Q: What is the target, and where does the binder sit on it?

A: It is an AAA domain-containing protein from Pseudomonadota, possibly just one domain of it. The site combines an exposed strand with the helices and loops beside it.

Q: Here is the target: MTTTNPTQVIGIASGKGGVGKTTTAANLAVALASQGKKVMLFDADLGLANAQIVLGCKAPFNFSHVMDGKKTLKEIIVEAPHGVKLVPGASGIQNLAALNKSQTAAIISAFSEIESEIDFLIVDMAAGLSDSVMTFLCACQKRYIVVKNEPSSIADAYATIKVMLQDFNLNNISLIPNGVISQKMA

And here is the starting design, a 68-residue minibinder: MFPITFYFFNDDGTADSYAIDEDFDYLFDDDFDYDNASSEWYVEDDYLTITLTNDEETREKSFEKADN

Computed backbone of the complex, before any changes:
Amino acid sequence: MTTTNPTQVIGIASGKGGVGKTTTAANLAVALASQGKKVMLFDADLGLANAQIVLGCKAPFNFSHVMDGKKTLKEIIVEAPHGVKLVPGASGIQNLAALNKSQTAAIISAFSEIESEIDFLIVDMAAGLSDSVMTFLCACQKRYIVVKNEPSSIADAYATIKVMLQDFNLNNISLIPNGVISQKMA
Amino acid sequence: MFPITFYFFNDDGTADSYAIDEDFDYLFDDDFDYDNASSEWYVEDDYLTITLTNDEETREKSFEKADN
């Protein structure tokens, strides 16, 4: 058996809904899979199951079935377009968005069972920087914060990132200003 | 000093990042009036330039491309 690189866990978060976070997470997953990487996308926005809509696939089971003990993690994985594997989130199940730290840690531990099978795990967090989101982010190797292209939104996200650095000792944080058109001048 | 970057996805599936430094604190500080504010973002010669404009002032700073 050859030694492989450790699975890269990338957390995708935002301070607000409606900033393009799930689309950004899905696009990153597709890009990495198109490079030949084994990529899994976890829709951790457990109260809003948007990733299966963005990827255009159907999921008969979702992560609520794993939490209820009715299915294993492997039983709910869906093959999405472009070679991405999806762990679907639950739509309309409000209490899953308010996970405590113990529940969040159990979820992280469940993914350790499959880490040898994938190169990247992309975690699409619930909107907002709640305690459960912060617990997920602490378990990631890289953290991408998606923001709307509005000056006040970027300032608020930056202030929050400074708190993450100072109070939580989190590093490897990148700001993704969604809707920004970068231009090269002639 | 600042282990934070801007991260942008390109059409060819690659990504570019730009190092955030204390010039970002100046650009997005508490003294700036964000009502009716706008920003312009452009890249030239491996620098990202951000221009913020409101009814009172324009601020502009540039950030160097980071190693990926």

How do they meet?

A: All structures and outcomes here are predicted, not measured. The binder's first strand pairs with the target's through backbone hydrogen bonds to target Ile173 and Leu175. Binder Phe24, Phe28 and Tyr34 cover the target helix running from Pro151 past Tyr158. Each round mutates the binder and is compared with the reference, the best design so far.

Q: What do Gly13Ser and Val43Leu do in round 1?

A: They are predicted to be neutral, so the reference stays. In the binder's second strand, Ser13 gains packing on target Ala31 and a backbone hydrogen bond to Gln35. In the third, Leu43 trades valine's backbone pairing with target Gln183 for packing on Ile181. The gains and the loss may offset each other.

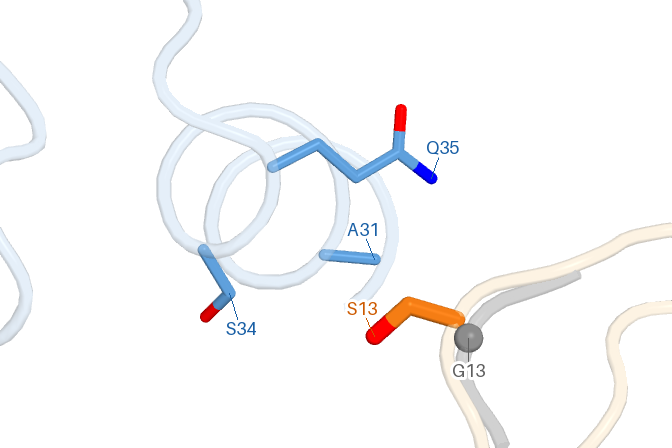
Gly13Ser near target Ala31, Ser34 and Gln35, with the old side chain gray, the new one orange and target residues blue. Throughout, dashed lines are the polar contacts of just the one model drawn; the text follows the consensus of the predictions, so the two can differ.

Q: Round 2 brings Ile20Val and Asp21His. How do they fare?

A: The pair underperforms in silico, with no reliable placement on the target. In this binder loop, Ile20 only grazes target Leu175 and Asp21 has no lasting partner, so the contacts don't explain the drop.

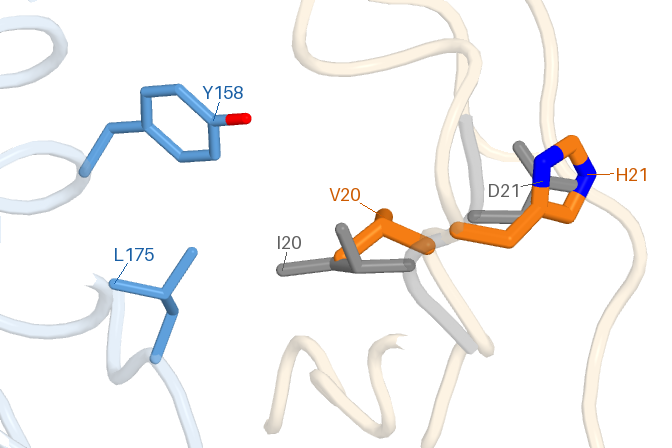
Ile20Val and Asp21His with target Tyr158 and Leu175.

Q: And Phe2Gln with Ser38Asp?

A: Predicted binding is weaker, and the binding mode becomes uncertain. Phe2, near the binder's N-terminus, rests on target Tyr158, while Ser38 in the third strand brushes target Pro151. Either losing the ring or adding a charge near the proline could be responsible.

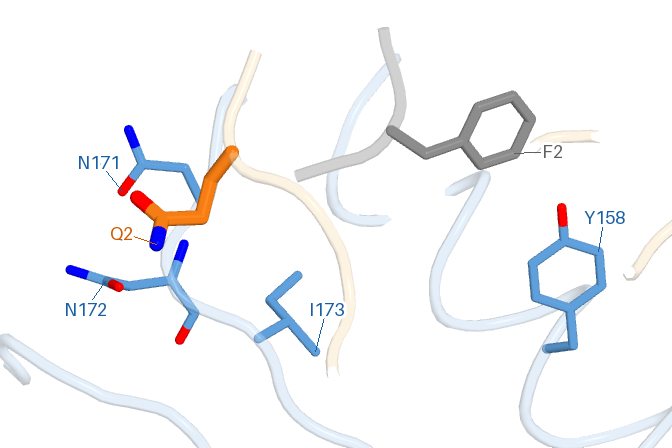
Phe2Gln laid onto the earlier design's pose, with target Tyr158, Asn171, Asn172 and Ile173.

Q: What about Ile4Leu and Phe28Ile?

A: This variant ranks worse and cannot be docked with confidence. In the reference, first-strand Ile4 packs against target Ile161 and Leu165, and loop residue Phe28 covers target Pro151, Ile154 and Ala155. Both replacements are hydrophobic, which suggests shape matters at one or both positions.

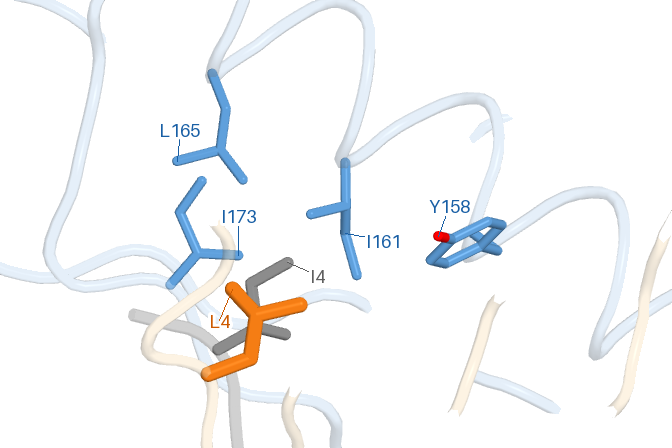
Ile4Leu among target Tyr158, Ile161, Leu165 and Ile173.

Q: Round 5 combines Thr5Glu, Phe24Leu and Asp25Asn. What happens?

A: It scores far below the reference, without a dependable pose. Thr5, in the paired strand, hydrogen-bonds to target Ser174. On the binder's helix, Phe24 packs against target Ile154 and Tyr158, while Asp25 hydrogen-bonds to Tyr158 and forms a salt bridge with target Lys162. A hydroxyl, a ring and a charge go together, so no single loss can be blamed.

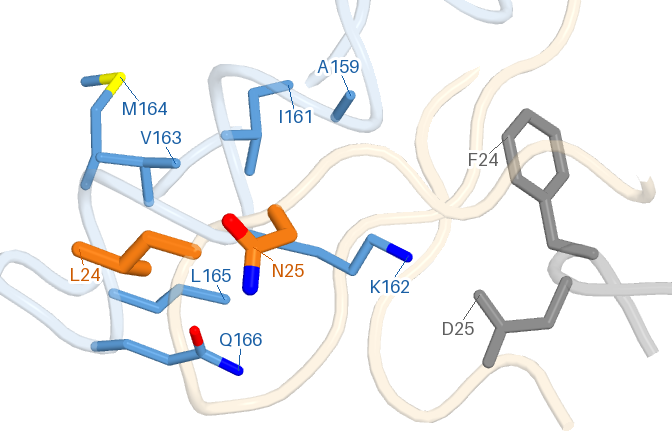
Phe24Leu and Asp25Asn laid onto the earlier design's pose, with target Ala159 and Ile161 through Gln166.

Q: How does Phe9Met do alone?

A: It is predicted to be deleterious, and the complex loses its well-defined arrangement. Phe9, in the first strand, lies against target Leu28 and Ile176. Flexible methionine probably fills that hydrophobic patch less well than a rigid ring.

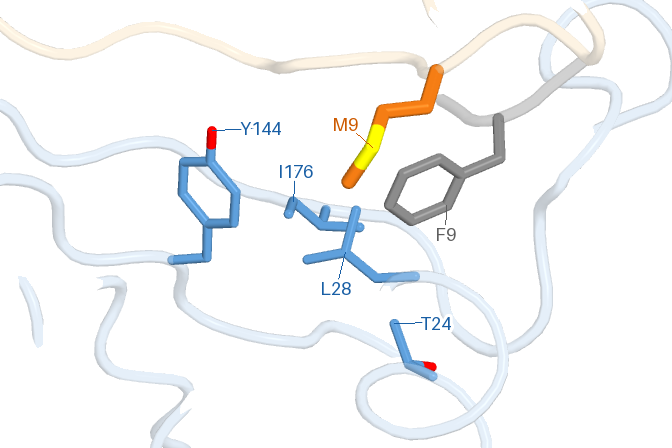
Phe9Met with target Thr24, Leu28, Tyr144 and Ile176.

Q: And Asp46Gly?

A: Predicted binding is essentially unchanged, and the mutation is not kept. Neither residue at this loop position holds a contact with the target. Binder Phe9 picks up target Thr24, to no evident benefit.

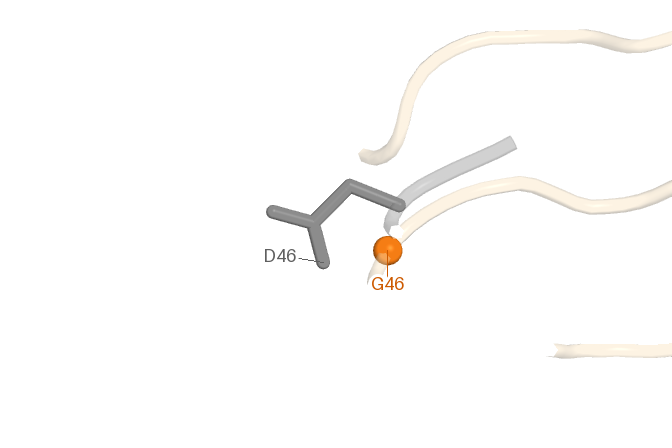
Asp46Gly, with no target residue close enough to draw.

Q: What comes of Phe8Val with Asp55Gly?

A: The variant scores below the reference, and its position on the target is unresolved. First-strand Phe8 packs against target Pro177 and Val180, which valine may be too short to reach. Asp55 has no steady target partner, though a glycine could loosen its loop.

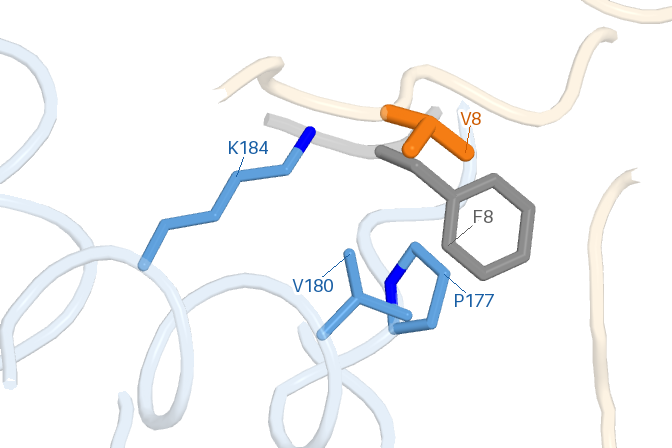
Phe8Val with target Pro177, Val180 and Lys184.

Q: Round 9 has Ala37Ser and Glu44Arg. What is the result?

A: It ranks level with the reference, which stays. Loop residue 37 touches target Pro151 as either alanine or serine. In the third strand, Arg44 keeps only a trace of glutamate's packing on target Met185, so that contact seems to matter little.

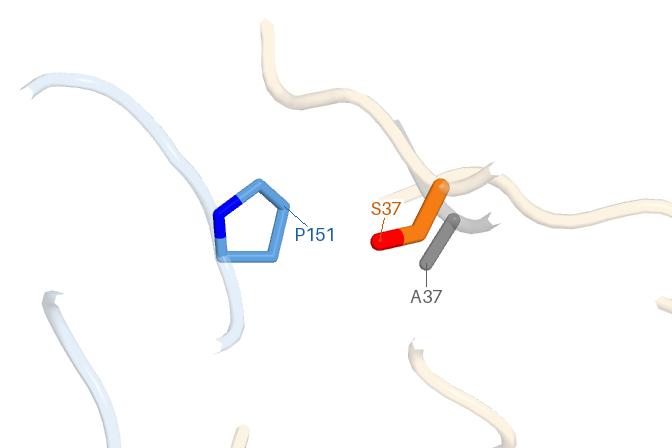
Ala37Ser beside target Pro151.

Q: What about Phe6Tyr, Asp21Glu and Trp41Phe?

A: Predicted binding is much weaker, and no trustworthy pose emerges. First-strand Phe6 sits on target Leu175 and Pro177, and third-strand Trp41 on target Ile154, Pro177 and Val180; Asp21 has no regular contact. Tyrosine may push a hydroxyl into a nonpolar spot, but the smaller ring at 41 could also contribute.

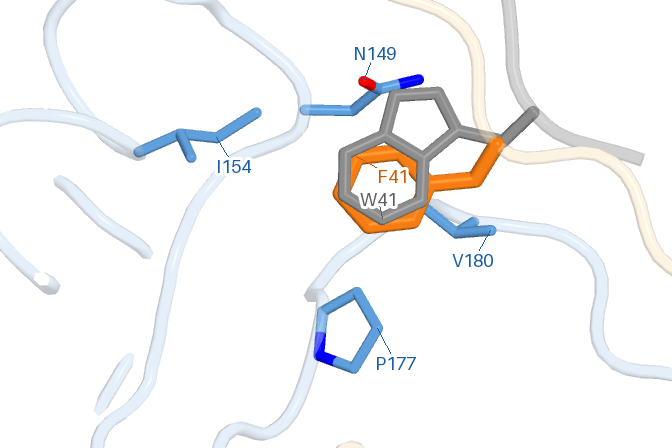
Trp41Phe with target Asn149, Ile154, Pro177 and Val180.

Q: How does Tyr7Ile fare?

A: It outperforms the reference in silico and replaces it. Ile7 keeps tyrosine's backbone pairing with target Leu175 and its packing on Tyr144 and Ser174, and adds target Ile176. Beta-branched isoleucine suits a strand and seems to fit this largely hydrophobic surface better.

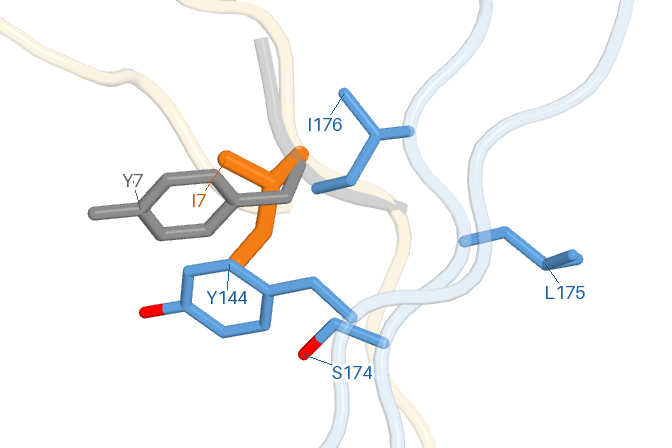
Tyr7Ile with target Tyr144, Ser174, Leu175 and Ile176.

Q: On that background, what do Ile4Val, Phe6Leu and Ser39Gln do?

A: Together they are predicted to be beneficial, and all are carried forward. Val4 still meets target Ile161 and Leu165, and Leu6 still meets Leu175 and Pro177. In the third strand, Gln39 keeps serine's packing on target Pro151 and adds hydrogen bonds to Asn149, including its backbone, while binder Trp41 stops packing there. The longer polar side chain is a plausible contributor, but it is not isolated.

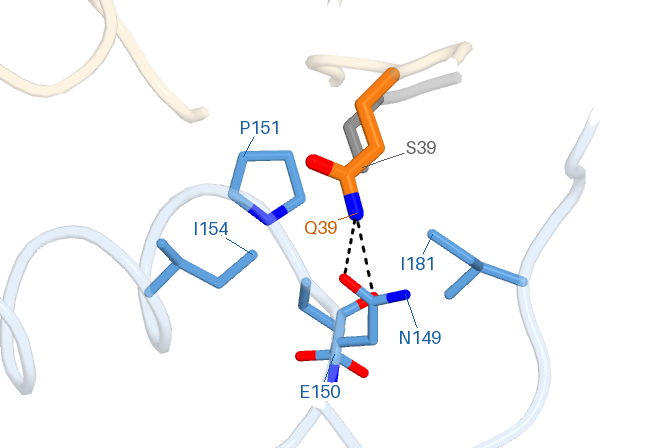
Ser39Gln with target Asn149, Glu150, Pro151, Ile154 and Ile181.

Q: Round 13 applies Leu6Phe and Val43Ile. How does it compare?

A: It ranks worse. Phe6 retains target Leu175 but loses Pro177, and Ile43 gives up valine's backbone pairing, now with target Ala186, and only skims Gln183. Binder Phe9, Ile20 and Tyr34 also shed contacts while Phe8 and Trp41 gain some, suggesting a shift across the interface.

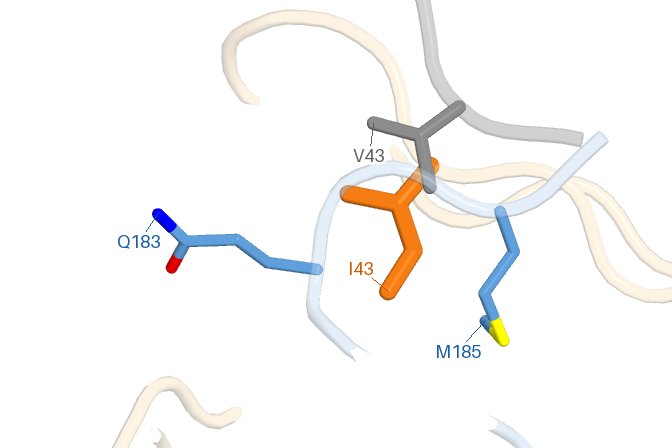
Val43Ile with target Gln183 and Met185.

Q: And Phe2Tyr with Ile7Met?

A: Predicted binding is stronger, making this the new reference. Position 2 has no steady contact here with either ring. Met7 keeps target Tyr144, Ser174 and the pairing with Leu175, but loses Ile176. Meanwhile binder Pro3 gains backbone hydrogen bonds with target Asn172 and Ile173. That longer pairing may explain the gain, though which mutation brings it is unclear.

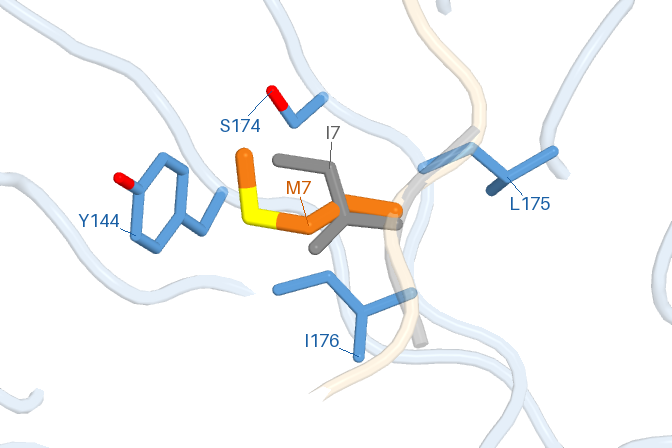
Ile7Met with target Tyr144, Ser174, Leu175 and Ile176.

Q: What happens with Val4Leu, Asp25Asn and Phe28Leu?

A: The combination is predicted to be strongly deleterious. Leu4 keeps target Ile161 but exchanges Leu165 for Tyr158 and Ile173. Asn25 still hydrogen-bonds to target Tyr158, but loses its packing there and, being uncharged, the salt bridge with Lys162. Leu28 leaves target Pro151 and reaches Tyr158. Each position also changes in an earlier losing round, though never alone.

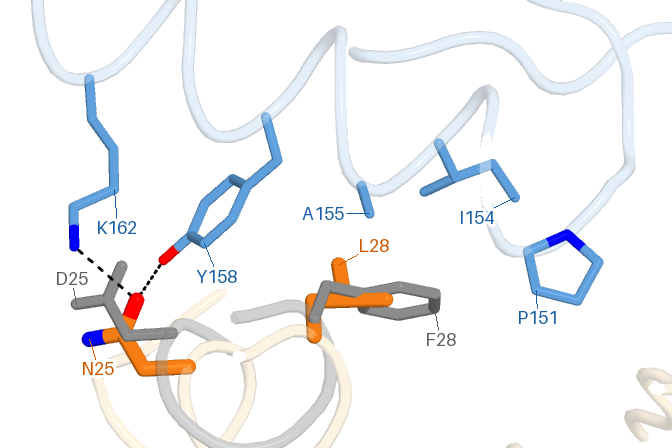
Phe28Leu and Asp25Asn with target Pro151, Ile154, Ala155, Tyr158 and Lys162.

Q: How about Phe8Gln and Trp41Ile?

A: They underperform badly in silico. Gln8 lies against target Ile181 instead of Pro177 and Val180, and binder Phe24 loses target Leu175. Position 41 makes only glancing contacts before and after, so losing the ring at 8 looks the likelier cause.

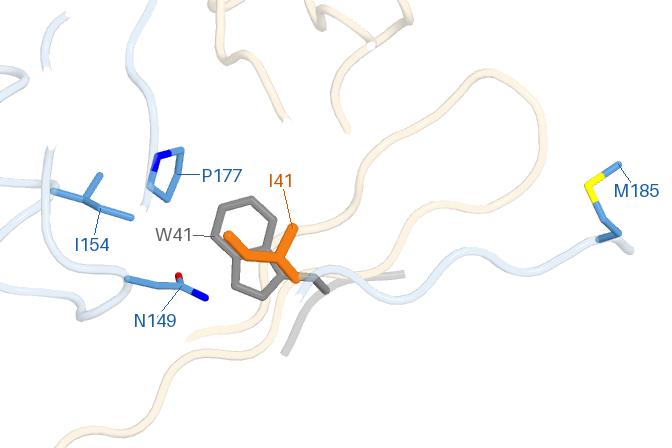
Trp41Ile with target Asn149, Ile154, Pro177 and Met185.

Q: Round 17 pairs Pro3Asn with Trp41Ile. What is the outcome?

A: It scores above the reference and takes its place. Asn3 keeps the backbone pairing with target Asn172 and Ile173 and adds hydrogen bonds to Asn171 and Asn172. Unlike proline, asparagine offers a backbone NH and a polar side chain, which plausibly suit this loop. Binder Met1 also bonds to target Asn171, and Tyr2 settles on Leu165. Ile41 hardly touches the target, and its presence here further implicates Phe8Gln in round 16.

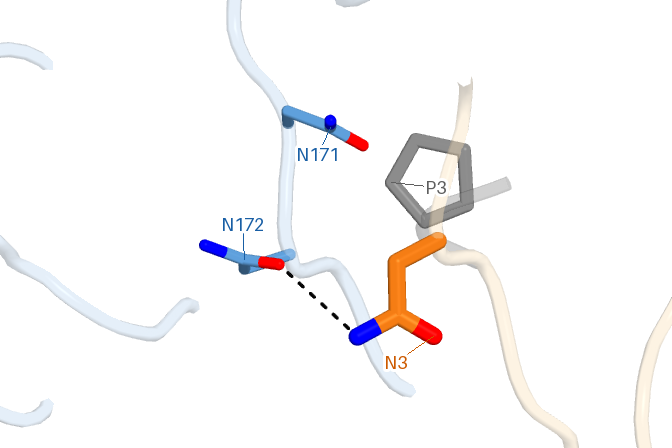
Pro3Asn with target Asn171 and Asn172.

Q: What do Leu6Phe, Met7Ile and Val43Ile do?

A: The variant ranks far worse. Phe6 adds target Ile154 to Leu175 and Pro177. Ile7 has the same partners as Met7, which in this reference reaches target Ile176 again. Ile43 brushes target Gln183 and Lys184, where valine has no steady contact. These contacts don't account for the drop, although Leu6Phe and Val43Ile also appear together in round 13.

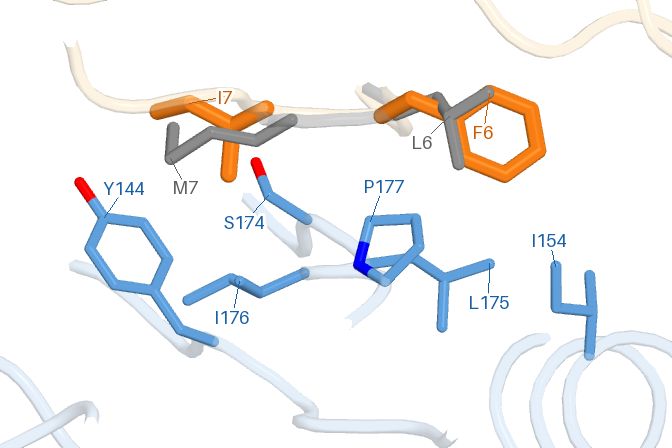
Met7Ile and Leu6Phe with target Tyr144, Ile154, Ser174, Leu175, Ile176 and Pro177.

Q: Which design is best overall?

A: The one from round 17: MYNVTLMFFNDDGTADSYAIDEDFDYLFDDDFDYDNASQEIYVEDDYLTITLTNDEETREKSFEKADN

It carries Phe2Tyr, Pro3Asn, Ile4Val, Phe6Leu, Tyr7Met, Ser39Gln and Trp41Ile. It ranks far better than the start, with a confidently predicted interface.

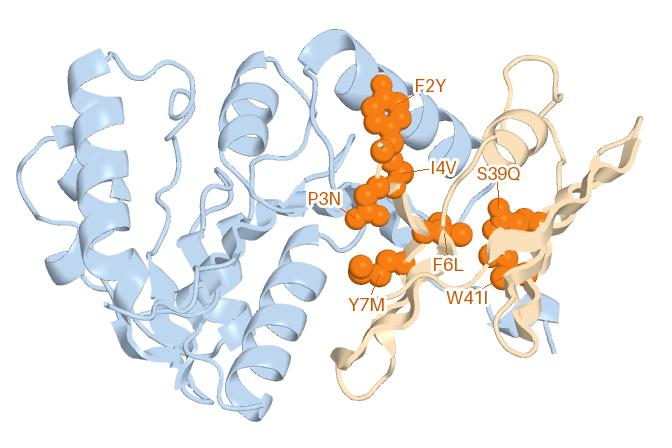
The whole final complex, target pale blue and binder pale orange, with side chains that differ from the start as orange spheres.

Q: So what does this target want from a binder?

A: The predictions favor a strand paired along target Asn172 to Leu175, with polar Asn3 at the asparagine loop and Thr5 bonding to Ser174. They favor modest aliphatic side chains along it: Val4 against target Ile161 and Leu165, Leu6 against Leu175 and Pro177, and methionine or isoleucine at 7 against Tyr144 and Ile176. Rings follow, with Phe8 on target Pro177 and Phe9 on Leu28 and Ile176.

Over the target helix, the best design keeps aromatic Phe24, Phe28 and Tyr34, plus acidic Asp25 facing target Lys162, and Gln39 reaches target Asn149. Binder positions 13, 37, 44 and 46 seem tolerant, and 41 need not be tryptophan.

The predictions argue against methionine at 9 and, less directly, against losing the rings at 8, 24 or 28, neutralizing Asp25, leucine at 4, or restoring Phe6 together with Ile43. Only the preferences for Phe9 over methionine and Ile7 over tyrosine rest on single mutations; the others are inferred from combinations.